# Fitting a minibinder to ribosome-binding factor A

How does a small helical protein grip a surface that is both oily and positively charged? This site on bacterial ribosome-binding factor A mixes isoleucines and leucines with arginines and lysines, so a binder must bury hydrocarbon while accommodating charges that are costly to strip of water. Nothing here is measured in a lab: the structures and the effect of each substitution are computed.

Target sequence: MSKRTEQIGGIIAKIISKILRDEIRDPRLGGLITITGVDVSKDLRNARVYWSVIGDEEVWREAEDGFKKAKGYIQRLVAQRLILKVTPRLEFVPDHTMERAQRIEMIIEELTHKDGE

Starting binder, 76 residues: DSEREILEEAVEILADAFEEGEAGEDVDDGINKFTEIVSDFDEDQFDELYDLAESYPDEIQYNIYVLLYAVEQARQ

Modelled complex:
Amino acid sequence: MSKRTEQIGGIIAKIISKILRDEIRDPRLGGLITITGVDVSKDLRNARVYWSVIGDEEVWREAEDGFKKAKGYIQRLVAQRLILKVTPRLEFVPDHTMERAQRIEMIIEELTHKDGE
Amino acid sequence: DSEREILEEAVEILADAFEEGEAGEDVDDGINKFTEIVSDFDEDQFDELYDLAESYPDEIQYNIYVLLYAVEQARQ
């Protein structure tokens, strides 16, 4: 990963954050969504946009559905803000770091309790 | 001093071009002027161009970064 693609990813994250705040009305994307990072490919043709949301499993599922539905619209809004029509293809990826840690903890608890019961 | 002024001028040329491009103006003249100015720049001078671009609005900054990246890739 070059410093350059990190810098480009950073500015894409800012643009998408503004779009989510100002342009998206989908209630599934109305929660407290954070863009946690953007990984841009070396050829600038693809970008993975990591996001998280505050809430339970249903809130996460709704946000995933919302991003799936809104992907094309968000892609167009990003492209419209740019003069050089070099916009990477966006993929929205949930950042489950904290949720995965929680799930692993619950599985360990189940294994220890089931053995004792 | 004069090196700093050249670096600042180069970024300003791009920023002005992309600002005019937002209004529908053609950006080619500004890009061509920029490319000529930076034709003999080294890696450290390109690093400084990225740093100077940080002060511009997000959409302008993005266009500058993409152009800088494209120029660097073409030189390798």

The binder's fourth helix lies against the target's helical Ile8, Ile11, Ile12 and Ile15 and its loop residues Leu44, Leu82, Ile83, Leu84 and Val86. Binder acids pair with target Arg4, Lys18 and Arg81. Each mutant is made from, and compared with, the best design so far, called the incumbent.

## 1. Y50V

Problem: Tyr50, in binder helix 3, rests against target Arg4 and Gln7. What happens when valine takes its place?

Solution: The substitution is predicted to destabilize the complex. Val50 only grazes those residues, and binder Asp47 loses its salt bridge to Arg4. Valine is probably too short to cover these long side chains.

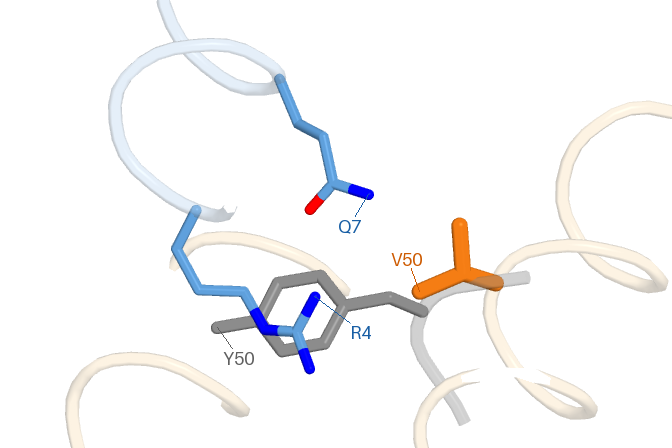
Y50V beside target Arg4 and Gln7, with the old side chain gray, the new one orange and target residues blue. The close-ups each come from a single predicted structure, whose polar contacts are dashed; the text goes by what most predictions agree on, which may be fewer bonds.

## 2. L67A

Problem: Leu67, in binder helix 4, just brushes target Leu84. What does trimming it to alanine do?

Solution: Predicted stability falls. Alanine keeps the faint contact, while binder Asp58 leaves target Ile11. The contacts explain little; leucine's bulk may support the binder's own fold.

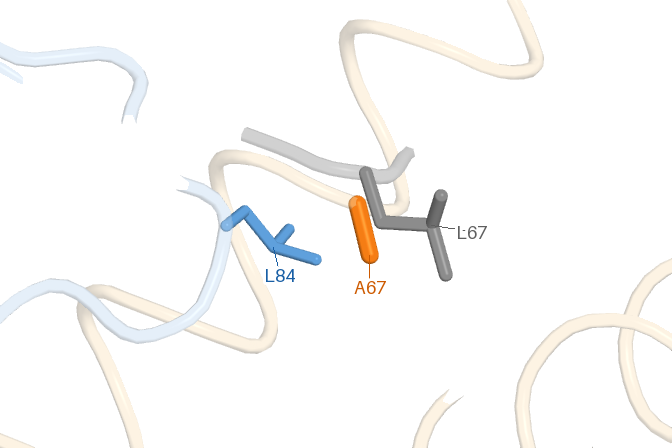
L67A with target Leu84.

## 3. Y65L

Problem: Tyr65, in binder helix 4, lies against target Gln7 and Ile8. How does leucine compare?

Solution: Leucine is predicted to stabilize the complex, and this mutant becomes the incumbent. Leu65 keeps both contacts, and the backbone of binder Tyr50 gains a hydrogen bond to Gln7. A smaller nonpolar side chain may let the helices settle together.

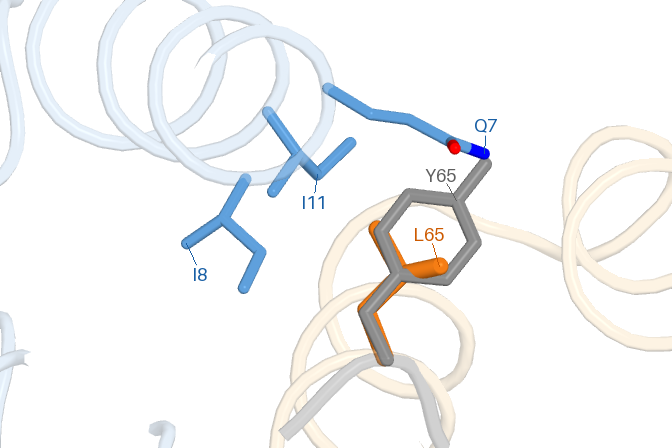
Y65L with target Gln7, Ile8 and Ile11.

## 4. Y62F+Y69L

Problem: In binder helix 4, Tyr62 nestles among target Ile8, Ile11, Ile12, Ile15 and Leu82. Tyr69 contacts target Arg4, Thr5, Ile8, Lys42 and Leu44, and hydrogen-bonds to the Lys42 backbone. What follows when both lose their hydroxyls?

Solution: The pair is predicted to destabilize the complex greatly. Phe62 stays in the pocket, trading Ile8 for target Val78, but Leu69 retains only Ile8 and Leu44. Binder Asp58 also loses its salt bridge to target Lys18. The shrunken footprint at 69 is a likely cause, though neither substitution is tested alone.

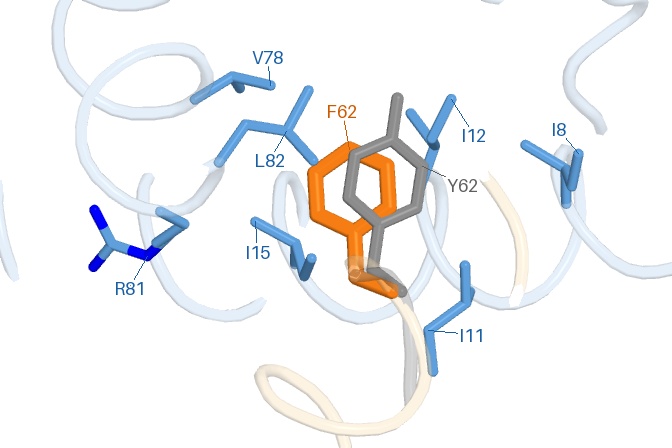
Y62F with target Ile8, Ile11, Ile12, Ile15, Val78, Arg81 and Leu82.

## 5. E3D

Problem: Glu3, in binder helix 1, has no steady contact with the target. Does shortening it matter?

Solution: Predicted stability is essentially unchanged, and the incumbent stays. Asp3 keeps the charge and is equally uninvolved in the interface.

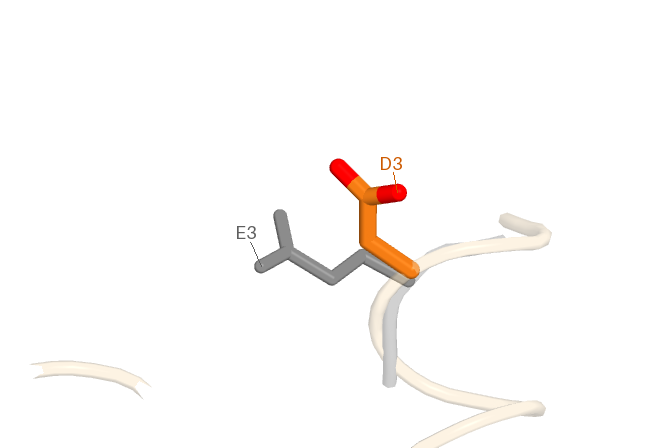
E3D, with no target residue near enough to draw.

## 6. E59D+Y69N

Problem: In binder helix 4, Glu59 forms a salt bridge with target Arg81, and Tyr69 spans five target residues, including Lys42 and Leu44. How do shorter polar side chains fare?

Solution: A large destabilization is predicted. Asp59 scarcely reaches Arg81, and Asn69 touches only Leu44. Binder Asp58 switches from target Lys18 to Lys14, and binder Asp51 pairs with target Lys3. These new salt bridges apparently cannot offset the lost reach, for which either substitution may be responsible.

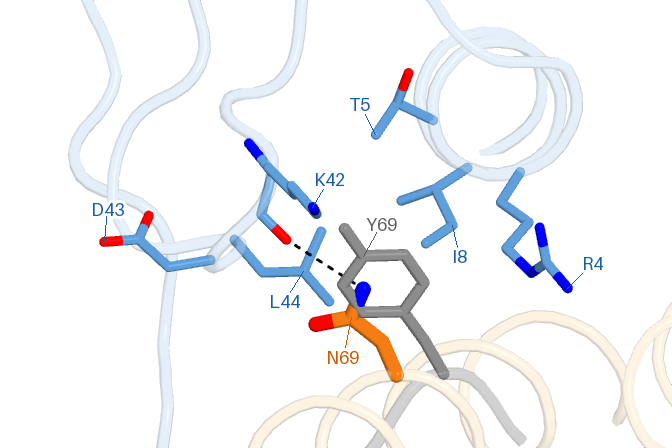
Y69N with target Arg4, Thr5, Ile8, Lys42, Asp43 and Leu44.

## 7. D58W+L67F

Problem: In binder helix 4, Asp58 touches target Ile11 and Lys14 and pairs with Lys18, while Leu67 skims target Leu84. What do aromatic rings do here?

Solution: Together they are predicted to destabilize the complex severely. Trp58 lies against target Lys14, Ile15 and Lys18 but cannot form the salt bridge, and Phe67 presses on Leu84. Removing an acid beside two lysines may be costly, or the rings may crowd their neighbors.

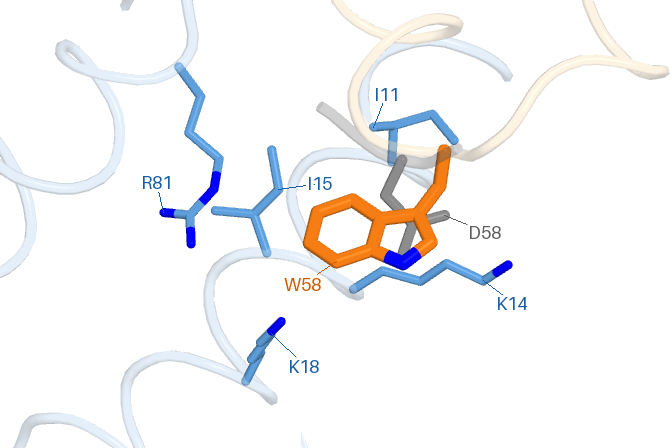
D58W with target Ile11, Lys14, Ile15, Lys18 and Arg81.

## 8. E54D+Y62E

Problem: Glu54, in binder helix 3, hydrogen-bonds to target Gln7, and binder Tyr62 occupies the pocket around target Ile12 and Leu82. What if they become aspartate and glutamate?

Solution: The mutant is predicted to destabilize the complex greatly. Its placement on the target is too uncertain to read new contacts. Burying a charge among hydrocarbons at 62 is a plausible cause, although the shorter Asp54 may contribute.

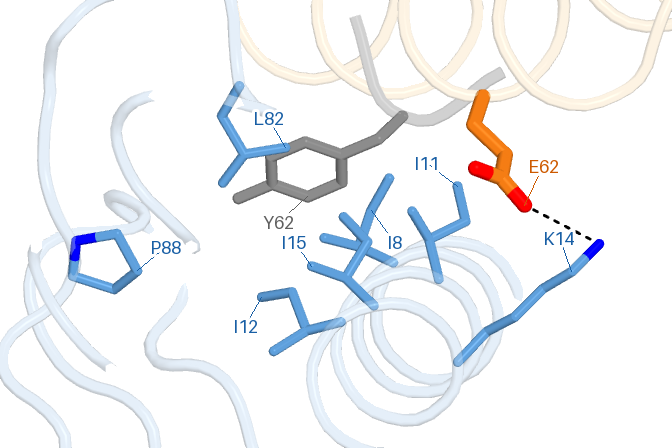
Y62E with target Ile8, Ile11, Ile12, Lys14, Ile15, Leu82 and Pro88.

## 9. E22R+N63M

Problem: Glu22, in binder helix 1, grazes target Ile83. Asn63, in helix 4, touches target Leu82 and Ile83 and hydrogen-bonds to the backbone of Arg81, Ile83 and Leu84. How do arginine and methionine compare?

Solution: Predicted stability drops steeply. Arg22 remains marginal, and Met63 contacts only Leu84, without the hydrogen bonds. The target loop probably needs a polar partner for its backbone, though added positive charge at 22 could also hurt.

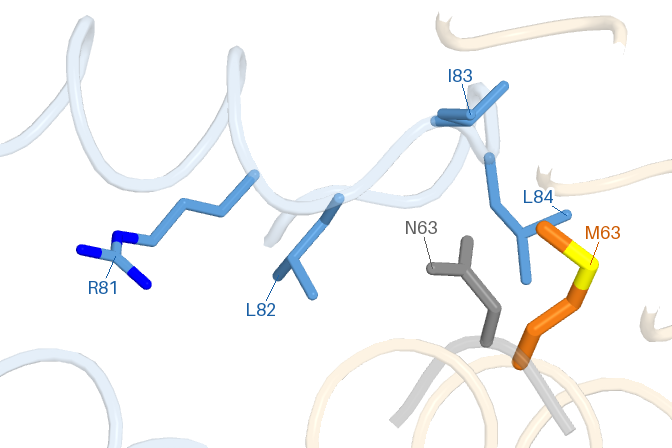
N63M with target Arg81, Leu82, Ile83 and Leu84.

## 10. E12G

Problem: Glu12, in binder helix 1, makes no lasting target contact. What does removing its side chain do?

Solution: The predicted effect is neutral, so the incumbent stays. Gly12 also makes no contact. Glycine often weakens helices, but no such cost shows here.

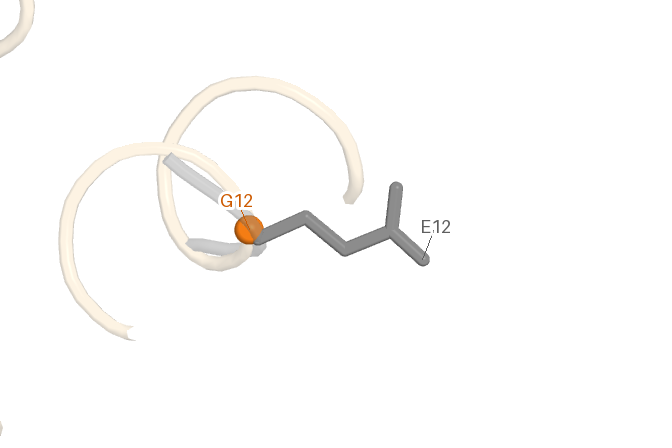
E12G, with no target residue close enough to show.

## 11. E72Q

Problem: Glu72, in binder helix 4, forms a salt bridge with target Arg4. How does its uncharged amide counterpart behave?

Solution: Glutamine is predicted to destabilize the complex. It still hydrogen-bonds to Arg4, and binder Asp51 gains a salt bridge to target Lys3. Since the side chain's shape hardly changes, the lost charge is the likely reason.

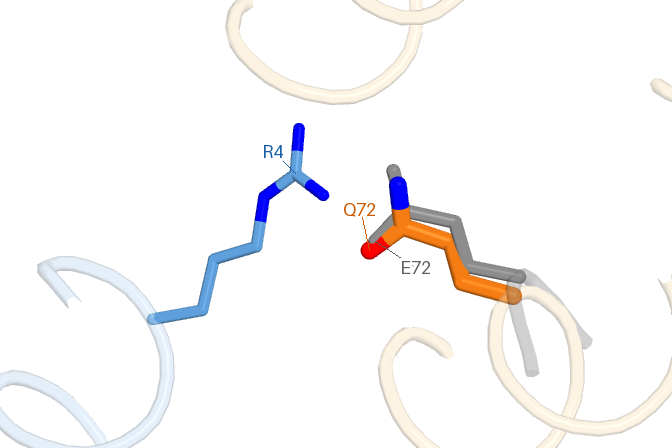
E72Q with target Arg4.

## 12. E43W+Y50D

Problem: In binder helix 3, Glu43 brushes target Arg4, while Tyr50 covers target Arg4 and Gln7 and bonds to Gln7 through its own backbone. What happens when ring and acid trade places?

Solution: The predicted result is strong destabilization. Trp43 finds no steady partner. Asp50 touches both residues and forms a salt bridge with Arg4, but the backbone bond goes, and binder Tyr69 leaves target Ile8. As with valine, losing the broad ring at 50 may matter, though Trp43 is not separately tested.

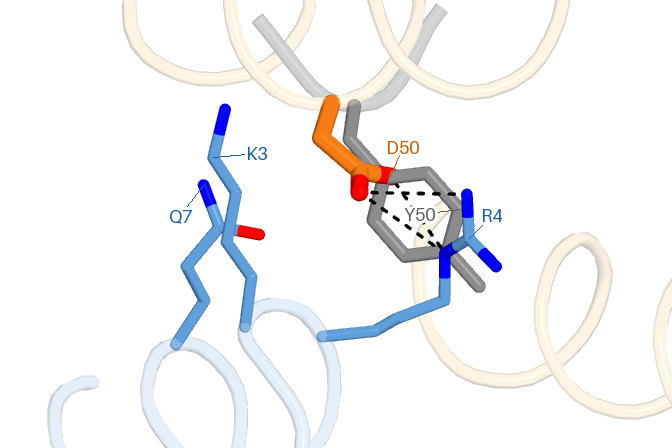
Y50D with target Lys3, Arg4 and Gln7.

## 13. E22D+D47E

Problem: Binder Glu22 lightly touches target Ile83, and Asp47, in binder helix 3, pairs with target Arg4. What comes of shortening one acid and lengthening the other?

Solution: The combination is predicted to destabilize the complex. Asp22 loses its contact, while Glu47 pairs with both target Lys3 and Arg4. Elsewhere, binder Tyr50 loses its bond to target Gln7, and binder Asn63 shifts from target Leu82 to Leu84. A subtle change in seating may outweigh the extra salt bridge.

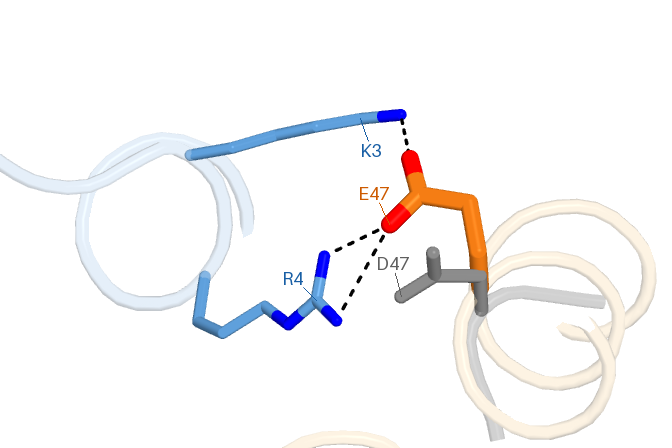
D47E with target Lys3 and Arg4.

## 14. E72L

Problem: Binder Glu72 pairs with target Arg4. What if a purely nonpolar side chain faces that arginine?

Solution: Leucine is predicted to destabilize the complex sharply. It leans on Arg4 without any polar bond, and binder Tyr50 loses its bond to target Gln7. The order of glutamate, then glutamine, then leucine suggests that both charge and hydrogen bonding count here.

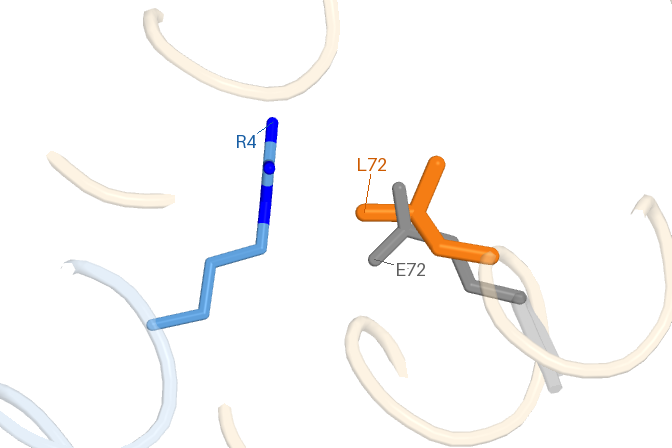
E72L with target Arg4.

## 15. D47N

Problem: Binder Asp47 also forms a salt bridge with target Arg4. What does neutralizing it do?

Solution: The complex is predicted to be about equally stable, and the incumbent remains. Asn47 hydrogen-bonds to Arg4, which seems sufficient with binder Glu72 still supplying a charge. Two salt bridges to one arginine need not be equally valuable.

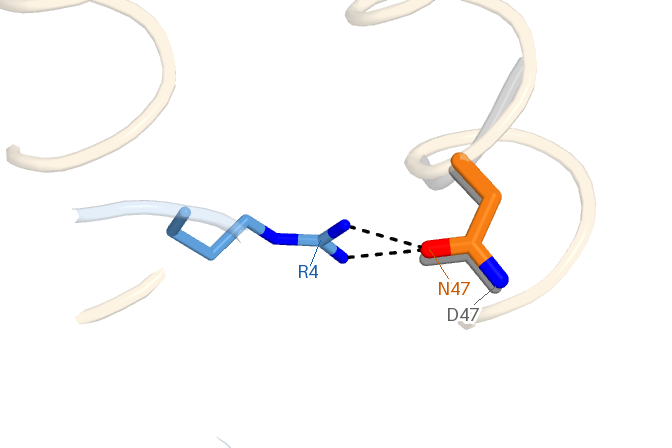
D47N with target Arg4.

## 16. Y62L+V66I

Problem: In binder helix 4, Tyr62 contacts target Ile8, Ile11, Ile12, Ile15 and Leu82, while Val66 meets target Leu84 and Val86. What if the first shrinks and the second grows?

Solution: The pair is predicted to stabilize the complex and joins Y65L in the new incumbent. Leu62 keeps all those contacts except Ile8. Ile66 gives up Val86, keeps Leu84 and reaches target Leu44 and Leu82. The branched hydrocarbons may fit this oily surface better, but the credit cannot be divided.

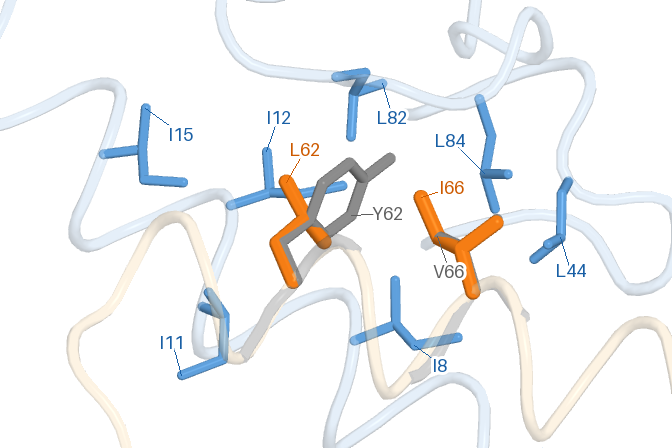
Y62L+V66I with target Ile8, Ile11, Ile12, Ile15, Leu44, Leu82 and Leu84.

## 17. F18N+Q61K

Problem: Phe18, in binder helix 1, covers target Ile83 and Leu84, and Gln61, in helix 4, touches target Ile11. How do asparagine and lysine fare?

Solution: This mutant is predicted to destabilize the complex. Asn18 retains only Ile83, although binder Leu14 and Val27 gain contacts with that loop. Lys61 keeps Ile11 but sits near target Lys14. Lost nonpolar cover and charge repulsion are both plausible causes.

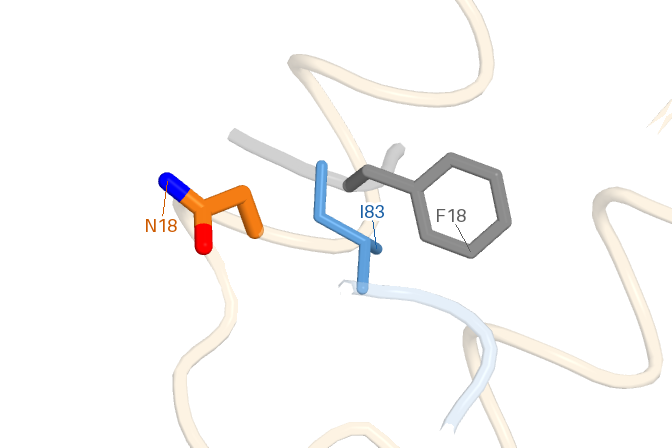
F18N with target Ile83, the old binder laid onto the new pose.

## 18. I31F+L65N

Problem: Ile31, in binder helix 2, skims target Leu84, and binder Leu65 rests on target Gln7 and Ile8. What do phenylalanine and asparagine change?

Solution: Predicted stability declines. Phe31 has no steady target contact, and Asn65 touches target Ile11 instead of Gln7 and Ile8. Binder Tyr50 loses its bond to Gln7, and binder Phe18 leaves Leu84. Asparagine probably suits Ile8 poorly, though Phe31 may also disturb the binder's packing.

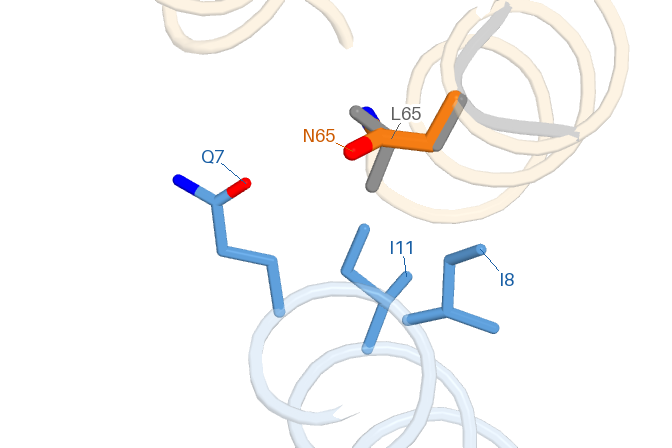
L65N with target Gln7, Ile8 and Ile11.

## 19. E12G+L67M

Problem: Binder Glu12 has no steady target partner, and binder Leu67 now rests against target Leu84. What is the effect of glycine and methionine?

Solution: Little change in stability is predicted, and the incumbent stands. Gly12 remains uninvolved, and Met67 keeps the Leu84 contact. Since E12G alone appears neutral, methionine seems a fair stand-in for leucine.

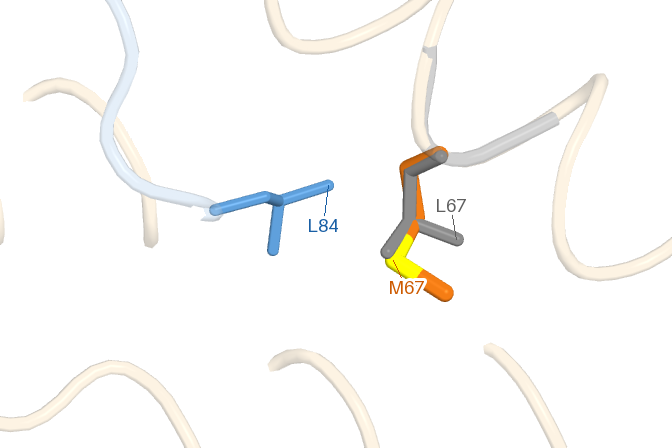
L67M with target Leu84.

## The resulting design

The best design overall carries Y62L+Y65L+V66I. It is predicted to form a far more stable complex than the starting binder, with a confidently modelled interface.

Final sequence: DSEREILEEAVEILADAFEEGEAGEDVDDGINKFTEIVSDFDEDQFDELYDLAESYPDEIQLNILILLYAVEQARQ

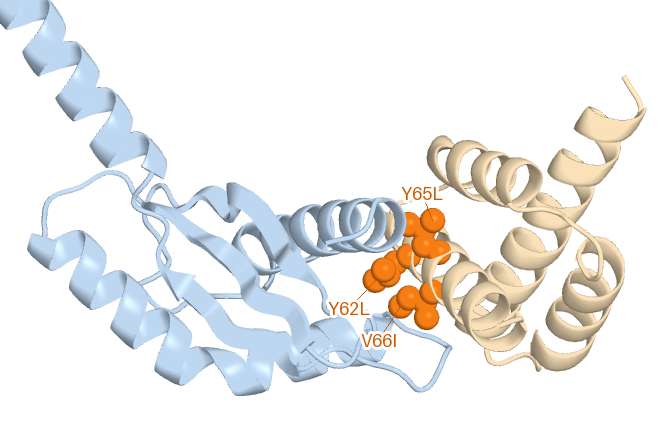
The final complex, with the target pale blue, the binder pale orange and side chains that differ from the start as orange spheres.

## What this target wants

The predictions favor an aliphatic center on binder helix 4: Leu62 against target Ile11, Ile12, Ile15 and Leu82, Leu65 against Gln7 and Ile8, and Ile66 against Leu44, Leu82 and Leu84. Binder position 67 suits leucine or methionine.

Around that center, they favor binder Tyr50 over target Arg4 and Gln7, and binder Glu72 paired with Arg4, while binder position 47 accepts an acid or a short amide. Evidence from paired substitutions, which is less certain, supports keeping binder Tyr69 for its broad reach, Asn63 for the target loop's backbone, Phe18 over that loop, and Asp58 and Glu59 opposite target Lys18 and Arg81. Binder positions 3 and 12 tolerate the changes tried.

The predictions argue against shrinking binder residues 50, 67 or 69 and against neutralizing 72. More tentatively, they disfavor charged or small polar groups in the oily center and positive charge near target Lys14. Extra salt bridges at the rim do not appear to make up for lost packing.